Student: The target is a heavy-metal-associated domain-containing protein from a Chloroflexota bacterium, possibly just one domain of it: MAATSTLTRTAPDISCEHCANAITGALTAIDGVAAVSVDVDEKRVDVEYDAAATTDEQIDAVLEEEGYPPLR

The starting design is an 83-residue minibinder: SEEEERRLMREALADITVQINFSERLLAEIDEERLRRQLRSLIERLEELREAEIETYAELERRFEAIKKDARKAWREVRLLLQ

Co-folded model of the target and the binder:
Amino acid sequence: MAATSTLTRTAPDISCEHCANAITGALTAIDGVAAVSVDVDEKRVDVEYDAAATTDEQIDAVLEEEGYPPLR
Amino acid sequence: SEEEERRLMREALADITVQINFSERLLAEIDEERLRRQLRSLIERLEELREAEIETYAELERRFEAIKKDARKAWREVRLLLQ
Repeated sequence: MAATSTLTRTAPDISCEHCANAITGALTAIDGVAAVSVDVDEKRVDVEYDAAATTDEQIDAVLEEEGYPPLR
Repeated sequence: SEEEERRLMREALADITVQINFSERLLAEIDEERLRRQLRSLIERLEELREAEIETYAELERRFEAIKKDARKAWREVRLLLQ
């Protein structure tokens, strides 16, 4: 069983499925990210990732650079 | 389908508005004139795309992605400046 970490973030600017698709594409491209789920209504992003390969800081940075800065 | 195409177009236009708003917020936070000019230019390009009569989702997405490539770079520079 592979060890994975999870991250939950609220990104208030999420407003549409295009937003969700962009976030999913950007986060999935990060080495070590296993799964991404975006809830448009709740403006929530859930990420499963390998902490040996990436960090919550890198995931947050990608969200910011994609235009959906998370609440910290 | 034609209905699906319209839905995808509507969703993309909503996201363009999100990106305009984000760029405007960053513009309000910085004094660095080069980055301010880049952000203004990006906002203008996004506004023009939103108003354009683009016929297909594929073309809208292509133009939006081209702007987003420039936007990501500028937004990253602002984030680093504000750290």

How does it sit on the target?

Tutor: All structures and outcomes here are computed predictions, with no experimental measurement behind them. The binder uses its first and third helices. Helix 1 lies along the target's Asp13 to Cys19 stretch and its Gly67 to Pro69 loop. Helix 3 faces the target's acidic Glu64, Glu65 and Glu66, and both helices meet around the target's His18.

Student: Taking that as the working design, what happens with Arg25 to Phe in the binder?

Tutor: It is expected to hurt badly. Arg25, on helix 1, forms a salt bridge with the target's Asp13, and the variant has no reliable placement on the target. A neutral aromatic ring cannot replace that charge pairing, which probably secures this end of the interface.

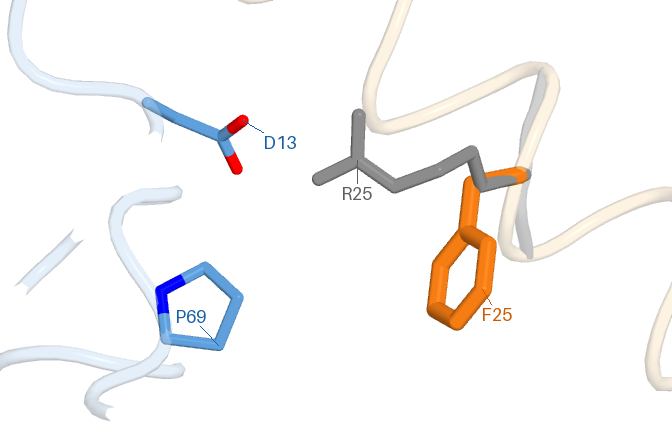
Arg25 to Phe on the earlier pose, with the old side chain gray, the new one orange, and target Asp13 and Pro69 blue. Throughout, dashed lines are the polar contacts of just the one model drawn; a bond that most other predictions lack is treated as absent in the text.

Student: What about Ala14 to Glu?

Tutor: This mutation is expected to help, and it joins the working design. Alanine at this helix 1 position touches only the target's Cys16. Glutamate keeps that contact and also reaches the target's Ser15, resting against it and forming a hydrogen bond. The longer, polar side chain seems to suit this loop.

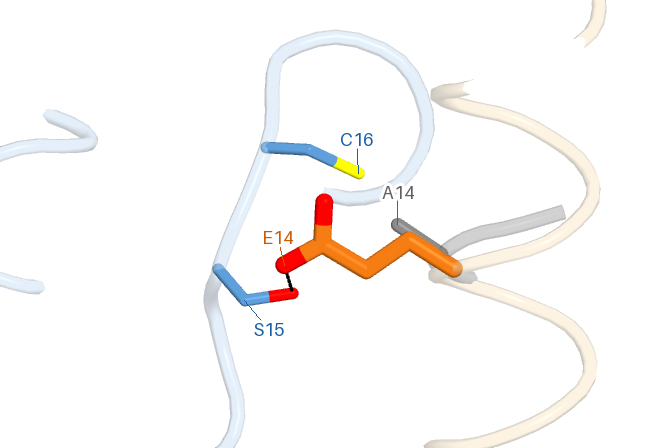
Ala14 to Glu beside target Ser15 and Cys16.

Student: Suppose Glu14 to Ala comes together with Trp75 to Gln.

Tutor: The pair is expected to hurt a great deal. Glu14 bonds to the target's Ser15, while Trp75 on helix 3 covers the target's Glu65, Glu66 and Gly67. With both replaced, no convincing complex emerges. Glutamine lacks a broad ring to lay over the glycine, but this variant alone cannot apportion the loss.

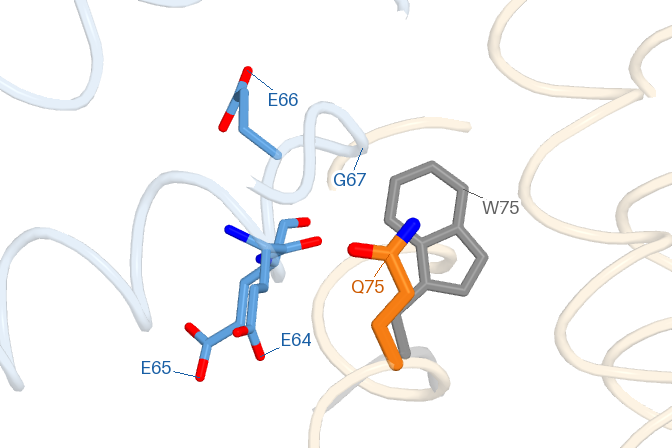
Trp75 to Gln on the earlier pose, with target Glu64 through Gly67.

Student: How do Val18 to Met and Phe22 to Val fare together?

Tutor: They are expected to hurt severely. On helix 1, Val18 nestles against the target's Asp13 and Tyr68, and Phe22 against its Gly67 and Pro69. The variant's position is uncertain. Methionine may crowd one site, or valine may fall short of the proline that the ring covers; either could be responsible.

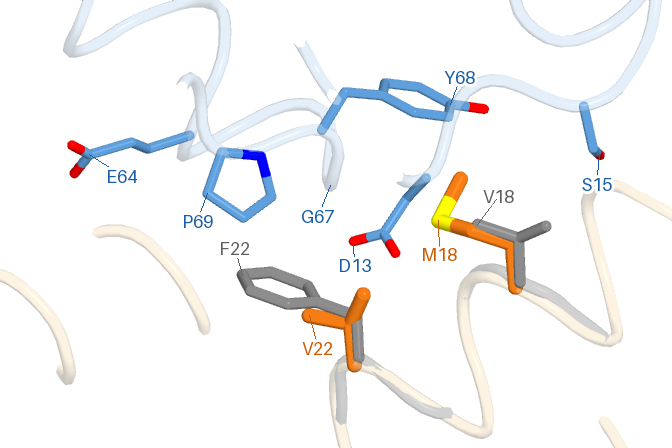
Val18 to Met and Phe22 to Val on the earlier pose, near target Asp13, Gly67, Tyr68 and Pro69.

Student: And Lys68 to Arg with Leu80 to Ile?

Tutor: Together they are expected to help, so both helix 3 mutations are carried forward. Lys68 pairs with the target's Glu66 in the starting design, but in the working design it only grazes that residue, His18 and Ala22. Arginine makes a salt bridge to Glu66, perhaps aided by its broad guanidinium group. Position 80 has no consistent target contact with either side chain. The bridge is a plausible explanation, though neither mutation is seen alone.

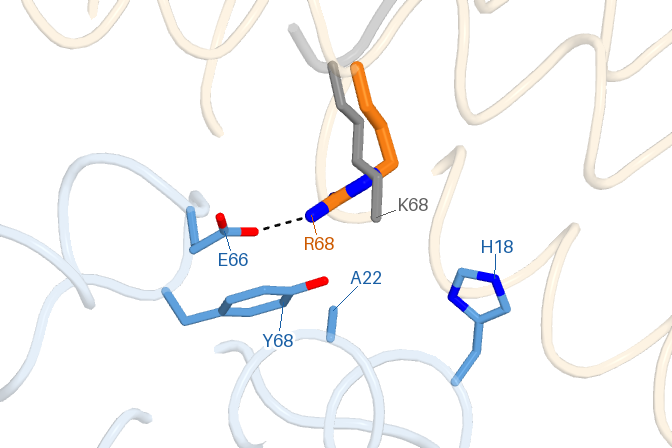
Lys68 to Arg among target His18, Ala22, Glu66 and Tyr68.

Student: What does Arg72 to Asn do?

Tutor: It is expected to hurt sharply. Arg72, a turn further along helix 3, leans on the target's Glu66 and forms a salt bridge with it. Asparagine is short and neutral, so it probably supplies neither contact, and the variant finds no dependable docking position.

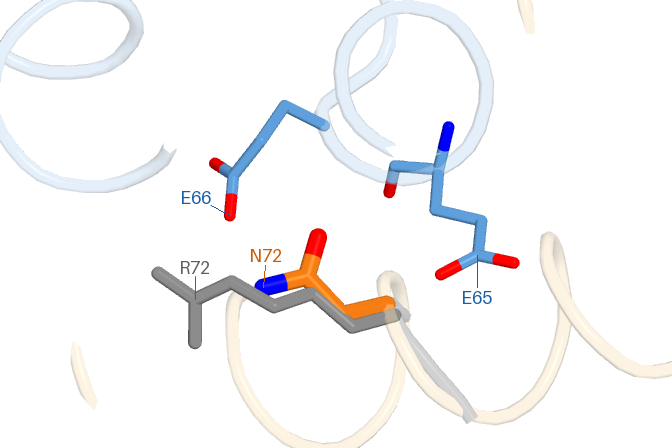
Arg72 to Asn on the earlier pose, facing target Glu65 and Glu66.

Student: And Asp15 to Pro?

Tutor: Proline is expected to hurt greatly. Asp15 hydrogen-bonds to the target's His18 and Tyr68 and touches its Cys19, linking two separate stretches of the target. Proline cannot make those bonds and, lacking a backbone amide hydrogen, may also distort helix 1. No trustworthy arrangement is predicted.

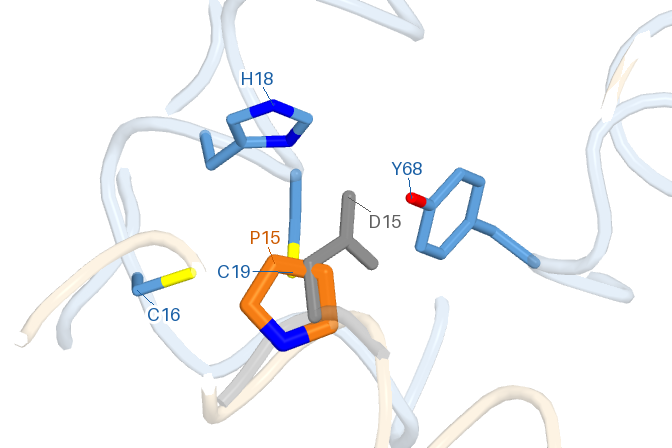
Asp15 to Pro on the earlier pose, with target Cys16, His18, Cys19 and Tyr68.

Student: How does Arg79 to Ala turn out?

Tutor: This variant is expected to hurt binding heavily. Near the end of helix 3, Arg79 lies against the target's Ala61 and Glu64 and pairs with the latter's charge. Alanine has neither the reach nor the charge, which may be why the complex becomes poorly defined.

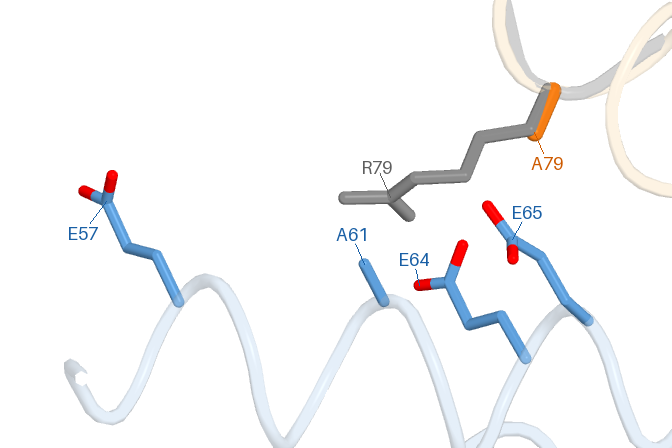
Arg79 to Ala on the earlier pose, near target Ala61, Glu64 and Glu65.

Student: What about Glu14 to Ala by itself?

Tutor: It is expected to make little difference, and the working design keeps Glu14. Alanine loses the target's Ser15 but still touches Cys16. Meanwhile the binder's Glu11 gains a hydrogen bond to the backbone of target Glu17, and its Asp15 meets Cys16, possibly compensating. So the earlier benefit of Glu14 seems to depend on context, and Trp75 to Gln becomes the likelier cause of that double mutation's loss.

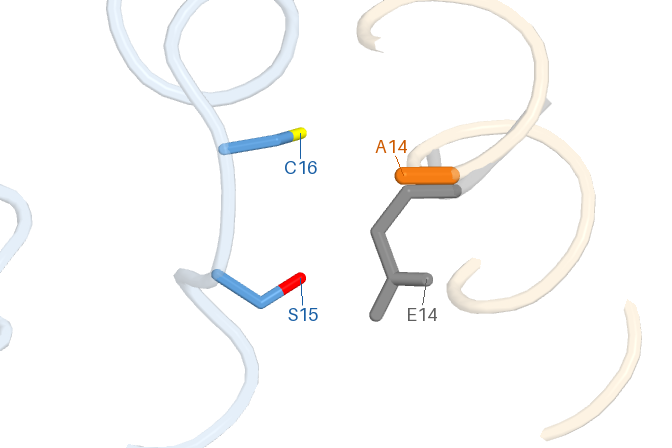
Glu14 to Ala beside target Ser15 and Cys16.

Student: What comes of Phe64 to Tyr plus Arg76 to Val?

Tutor: That combination is expected to hurt substantially. On helix 3, Phe64 presses against the target's His18, and Arg76 lies along the target's Glu65 in a salt bridge. The variant cannot be placed with confidence. The added hydroxyl might fit poorly, while valine removes a charge and is less suited to a helix, but the effects cannot be separated.

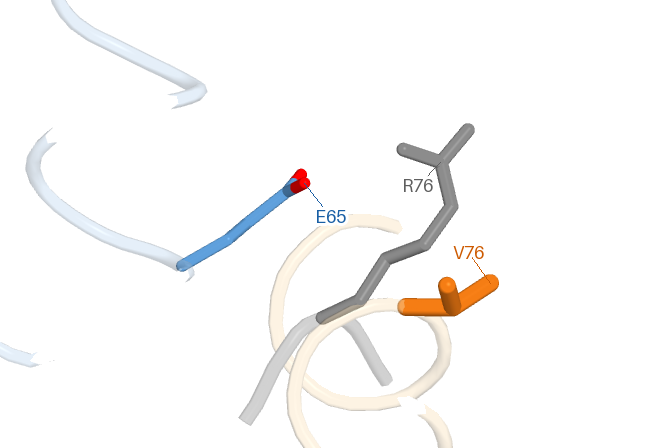
Arg76 to Val on the earlier pose, opposite target Glu65.

Student: And Phe64 to Val alone?

Tutor: Valine is expected to hurt a lot. Its short, branched side chain probably cannot reach the target's His18 as the phenyl ring does, and the binder is left without a clear seat.

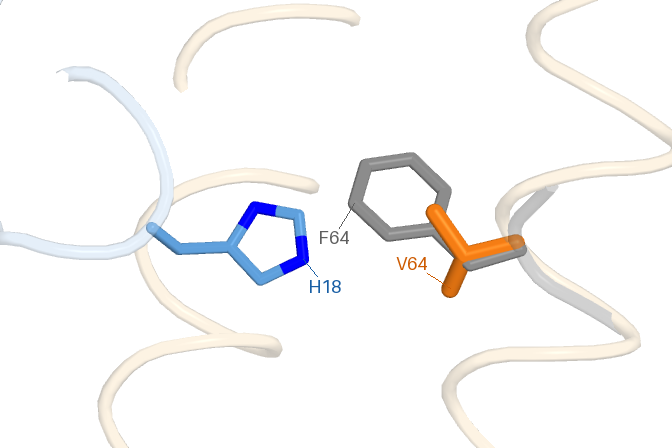
Phe64 to Val on the earlier pose, next to target His18.

Student: What about Phe64 to Leu?

Tutor: Leucine, too, is expected to hurt badly. The ring's contact with target His18 again gives way to an uncertain complex. Since leucine is hydrophobic and larger than valine, greasiness alone seems insufficient, and the size or flat face of phenylalanine may be what suits the histidine.

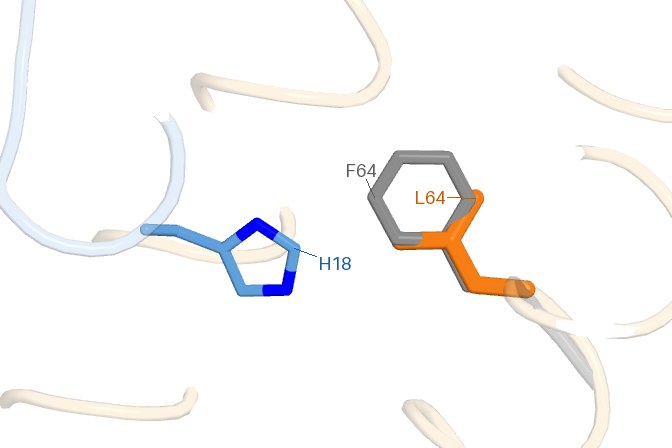
Phe64 to Leu on the earlier pose, next to target His18.

Student: How does Ala12 to Gln fare?

Tutor: It is expected to hurt severely. Ala12 touches the target's His18 from helix 1, and with glutamine there is no reliable binding geometry. A likely reading is that this spot has room for a methyl group but not for a long polar side chain.

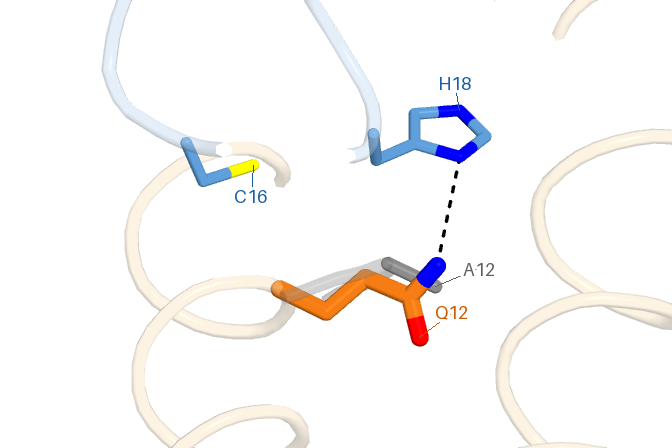
Ala12 to Gln near target Cys16 and His18.

Student: What happens with Arg79 to Asn?

Tutor: Like alanine, asparagine is expected to hurt greatly here. Arginine's contacts with target Ala61 and Glu64 are replaced by no well-defined interface. Both substitutes are short and neutral, which suggests that this position needs length, positive charge or both.

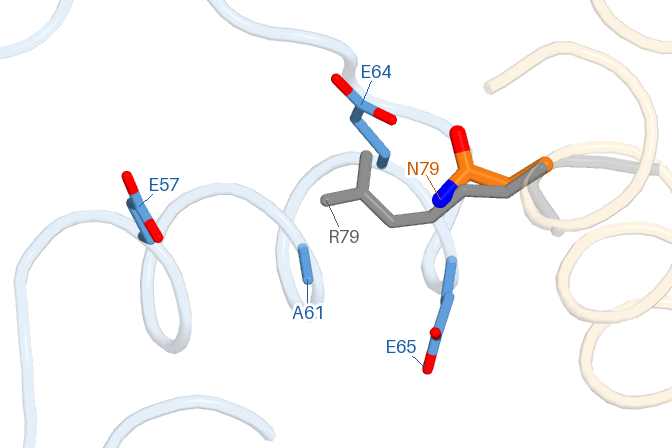
Arg79 to Asn on the earlier pose, near target Ala61, Glu64 and Glu65.

Student: And Glu11 to Asn with Glu14 to Leu?

Tutor: These are expected to hurt a great deal. On helix 1, Glu11 rests on the target's Cys16 and Glu17, and Glu14 on its Ser15 and Cys16. The variant, whose placement is doubtful, loses two negative charges and the side chain that bonds to Ser15. Alanine is tolerated at 14, so that bond alone is unlikely to explain it. Leucine's shape or the change at 11 could matter.

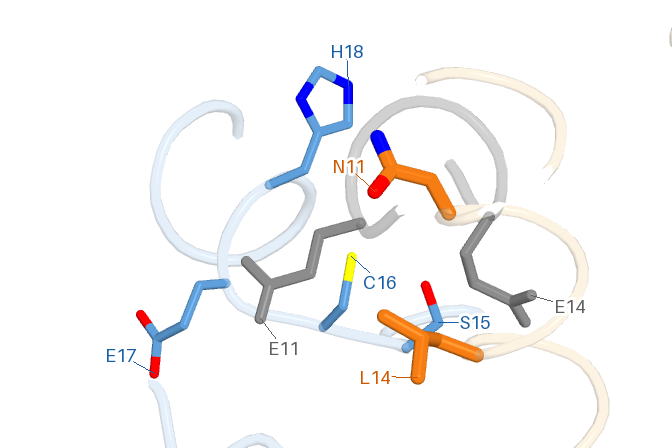
Glu11 to Asn and Glu14 to Leu along target Ser15 through His18.

Student: What does Val18 to Tyr do?

Tutor: Tyrosine is expected to hurt heavily. In the working design Val18 sits against the target's Asp13, and the variant yields no credible fit. The large ring probably crowds the space between the target's loops. That agrees with the variant carrying methionine here, though that one also changes Phe22.

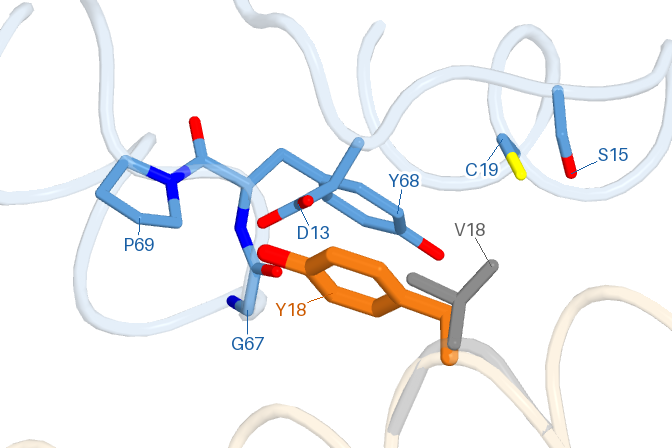
Val18 to Tyr on the earlier pose, among target Asp13, Ser15, Cys19 and Tyr68.

Student: How about Glu61 to Ile?

Tutor: This one is expected to hurt substantially. Glu61, on helix 3, both touches and hydrogen-bonds to the target's His18, whereas isoleucine only touches it. The interface also shifts. The binder's own Glu65 bonds to His18, its Asp15 meets target Cys16, and its Arg68 bonds to the backbone of target Glu66. However, binder Ala12 leaves His18, and Glu14 loses its bond to Ser15 and its contact with Cys16. Glu61 may hold the histidine in register with helix 1, and the new contacts apparently do not make up for that.

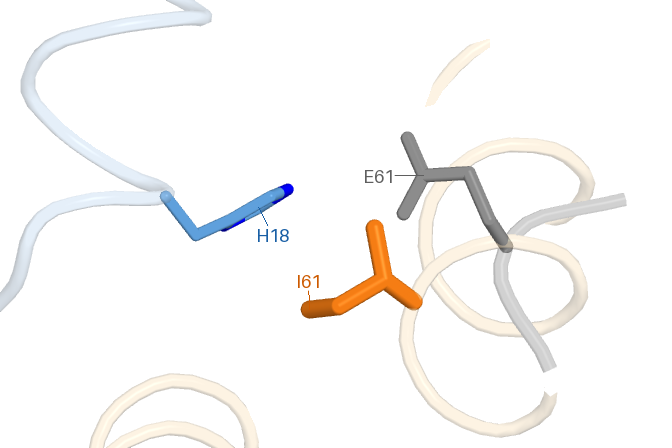
Glu61 to Ile beside target His18.

Student: What about Glu11 to Asp?

Tutor: Aspartate is expected to help, and it enters the working design. It keeps the contact with the target's Cys16 and drops the one with the target's Glu17. Shortening the side chain may ease repulsion between two acids, although no new contact accounts for the gain.

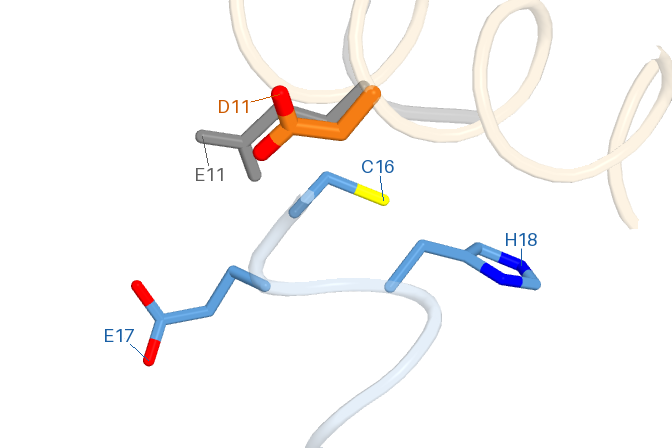
Glu11 to Asp with target Cys16, Glu17 and His18.

Student: And Trp75 to Phe?

Tutor: This mutation is expected to help greatly, and it is kept. Phenylalanine still covers the target's Glu65 and Gly67 but no longer touches its Glu66. The binder's Gln19 and Arg68 now hydrogen-bond to the Glu66 backbone, with Gln19 giving up its bond to target Tyr68, and binder Tyr57 gains contact with target His18. The smaller ring may let the helices settle more snugly. Given the glutamine variant, an aromatic face seems useful here, with tryptophan bulkier than needed.

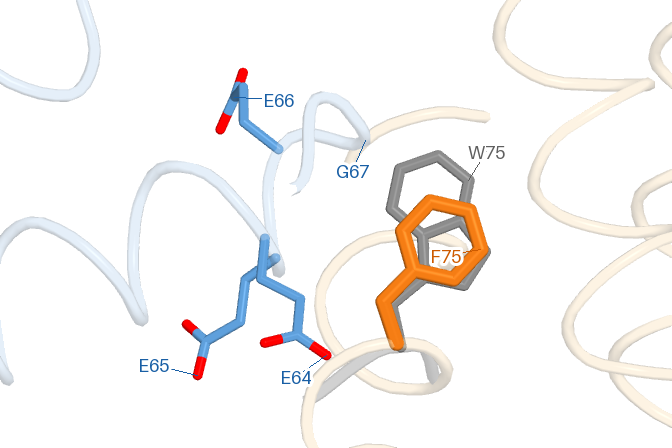
Trp75 to Phe against target Glu64 through Gly67.

Student: Which design is best overall?

Tutor: The one carrying Glu11 to Asp, Ala14 to Glu, Lys68 to Arg, Trp75 to Phe and Leu80 to Ile. It is predicted to bind far better than the starting design, with a confidently modelled interface. Its sequence is: SEEEERRLMRDALEDITVQINFSERLLAEIDEERLRRQLRSLIERLEELREAEIETYAELERRFEAIRKDARKAFREVRILLQ

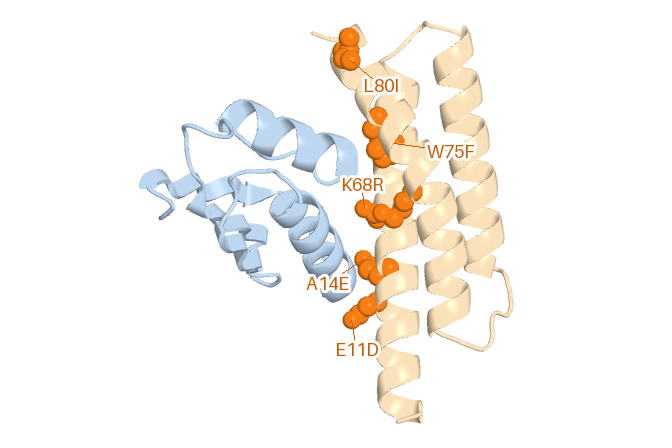
The final complex, with the target pale blue, the binder pale orange and the side chains that differ from the start as orange spheres.

Student: So what does this target want from a binder?

Tutor: The predictions favor a close enclosure of the target's His18, built from the binder's small Ala12, aromatic Phe64, and hydrogen-bonding Asp15 and Glu61. They favor arginines at binder positions 72 and 79 for the target's run of glutamates, and at 25 for its Asp13. Arginines at 68 and 76 fit that pattern, though the evidence comes from paired mutations.

Over the target's Gly67 and its neighbors, they favor phenylalanine at 75 and, less certainly, at 22, with a compact valine at 18. Near the target's Cys16, aspartate is preferred to glutamate at 11, while 14 accepts glutamate or alanine. They argue against neutral replacements for the bridging arginines, extra bulk at 12 or 18, proline at 15, and aliphatic side chains at 61 or 64.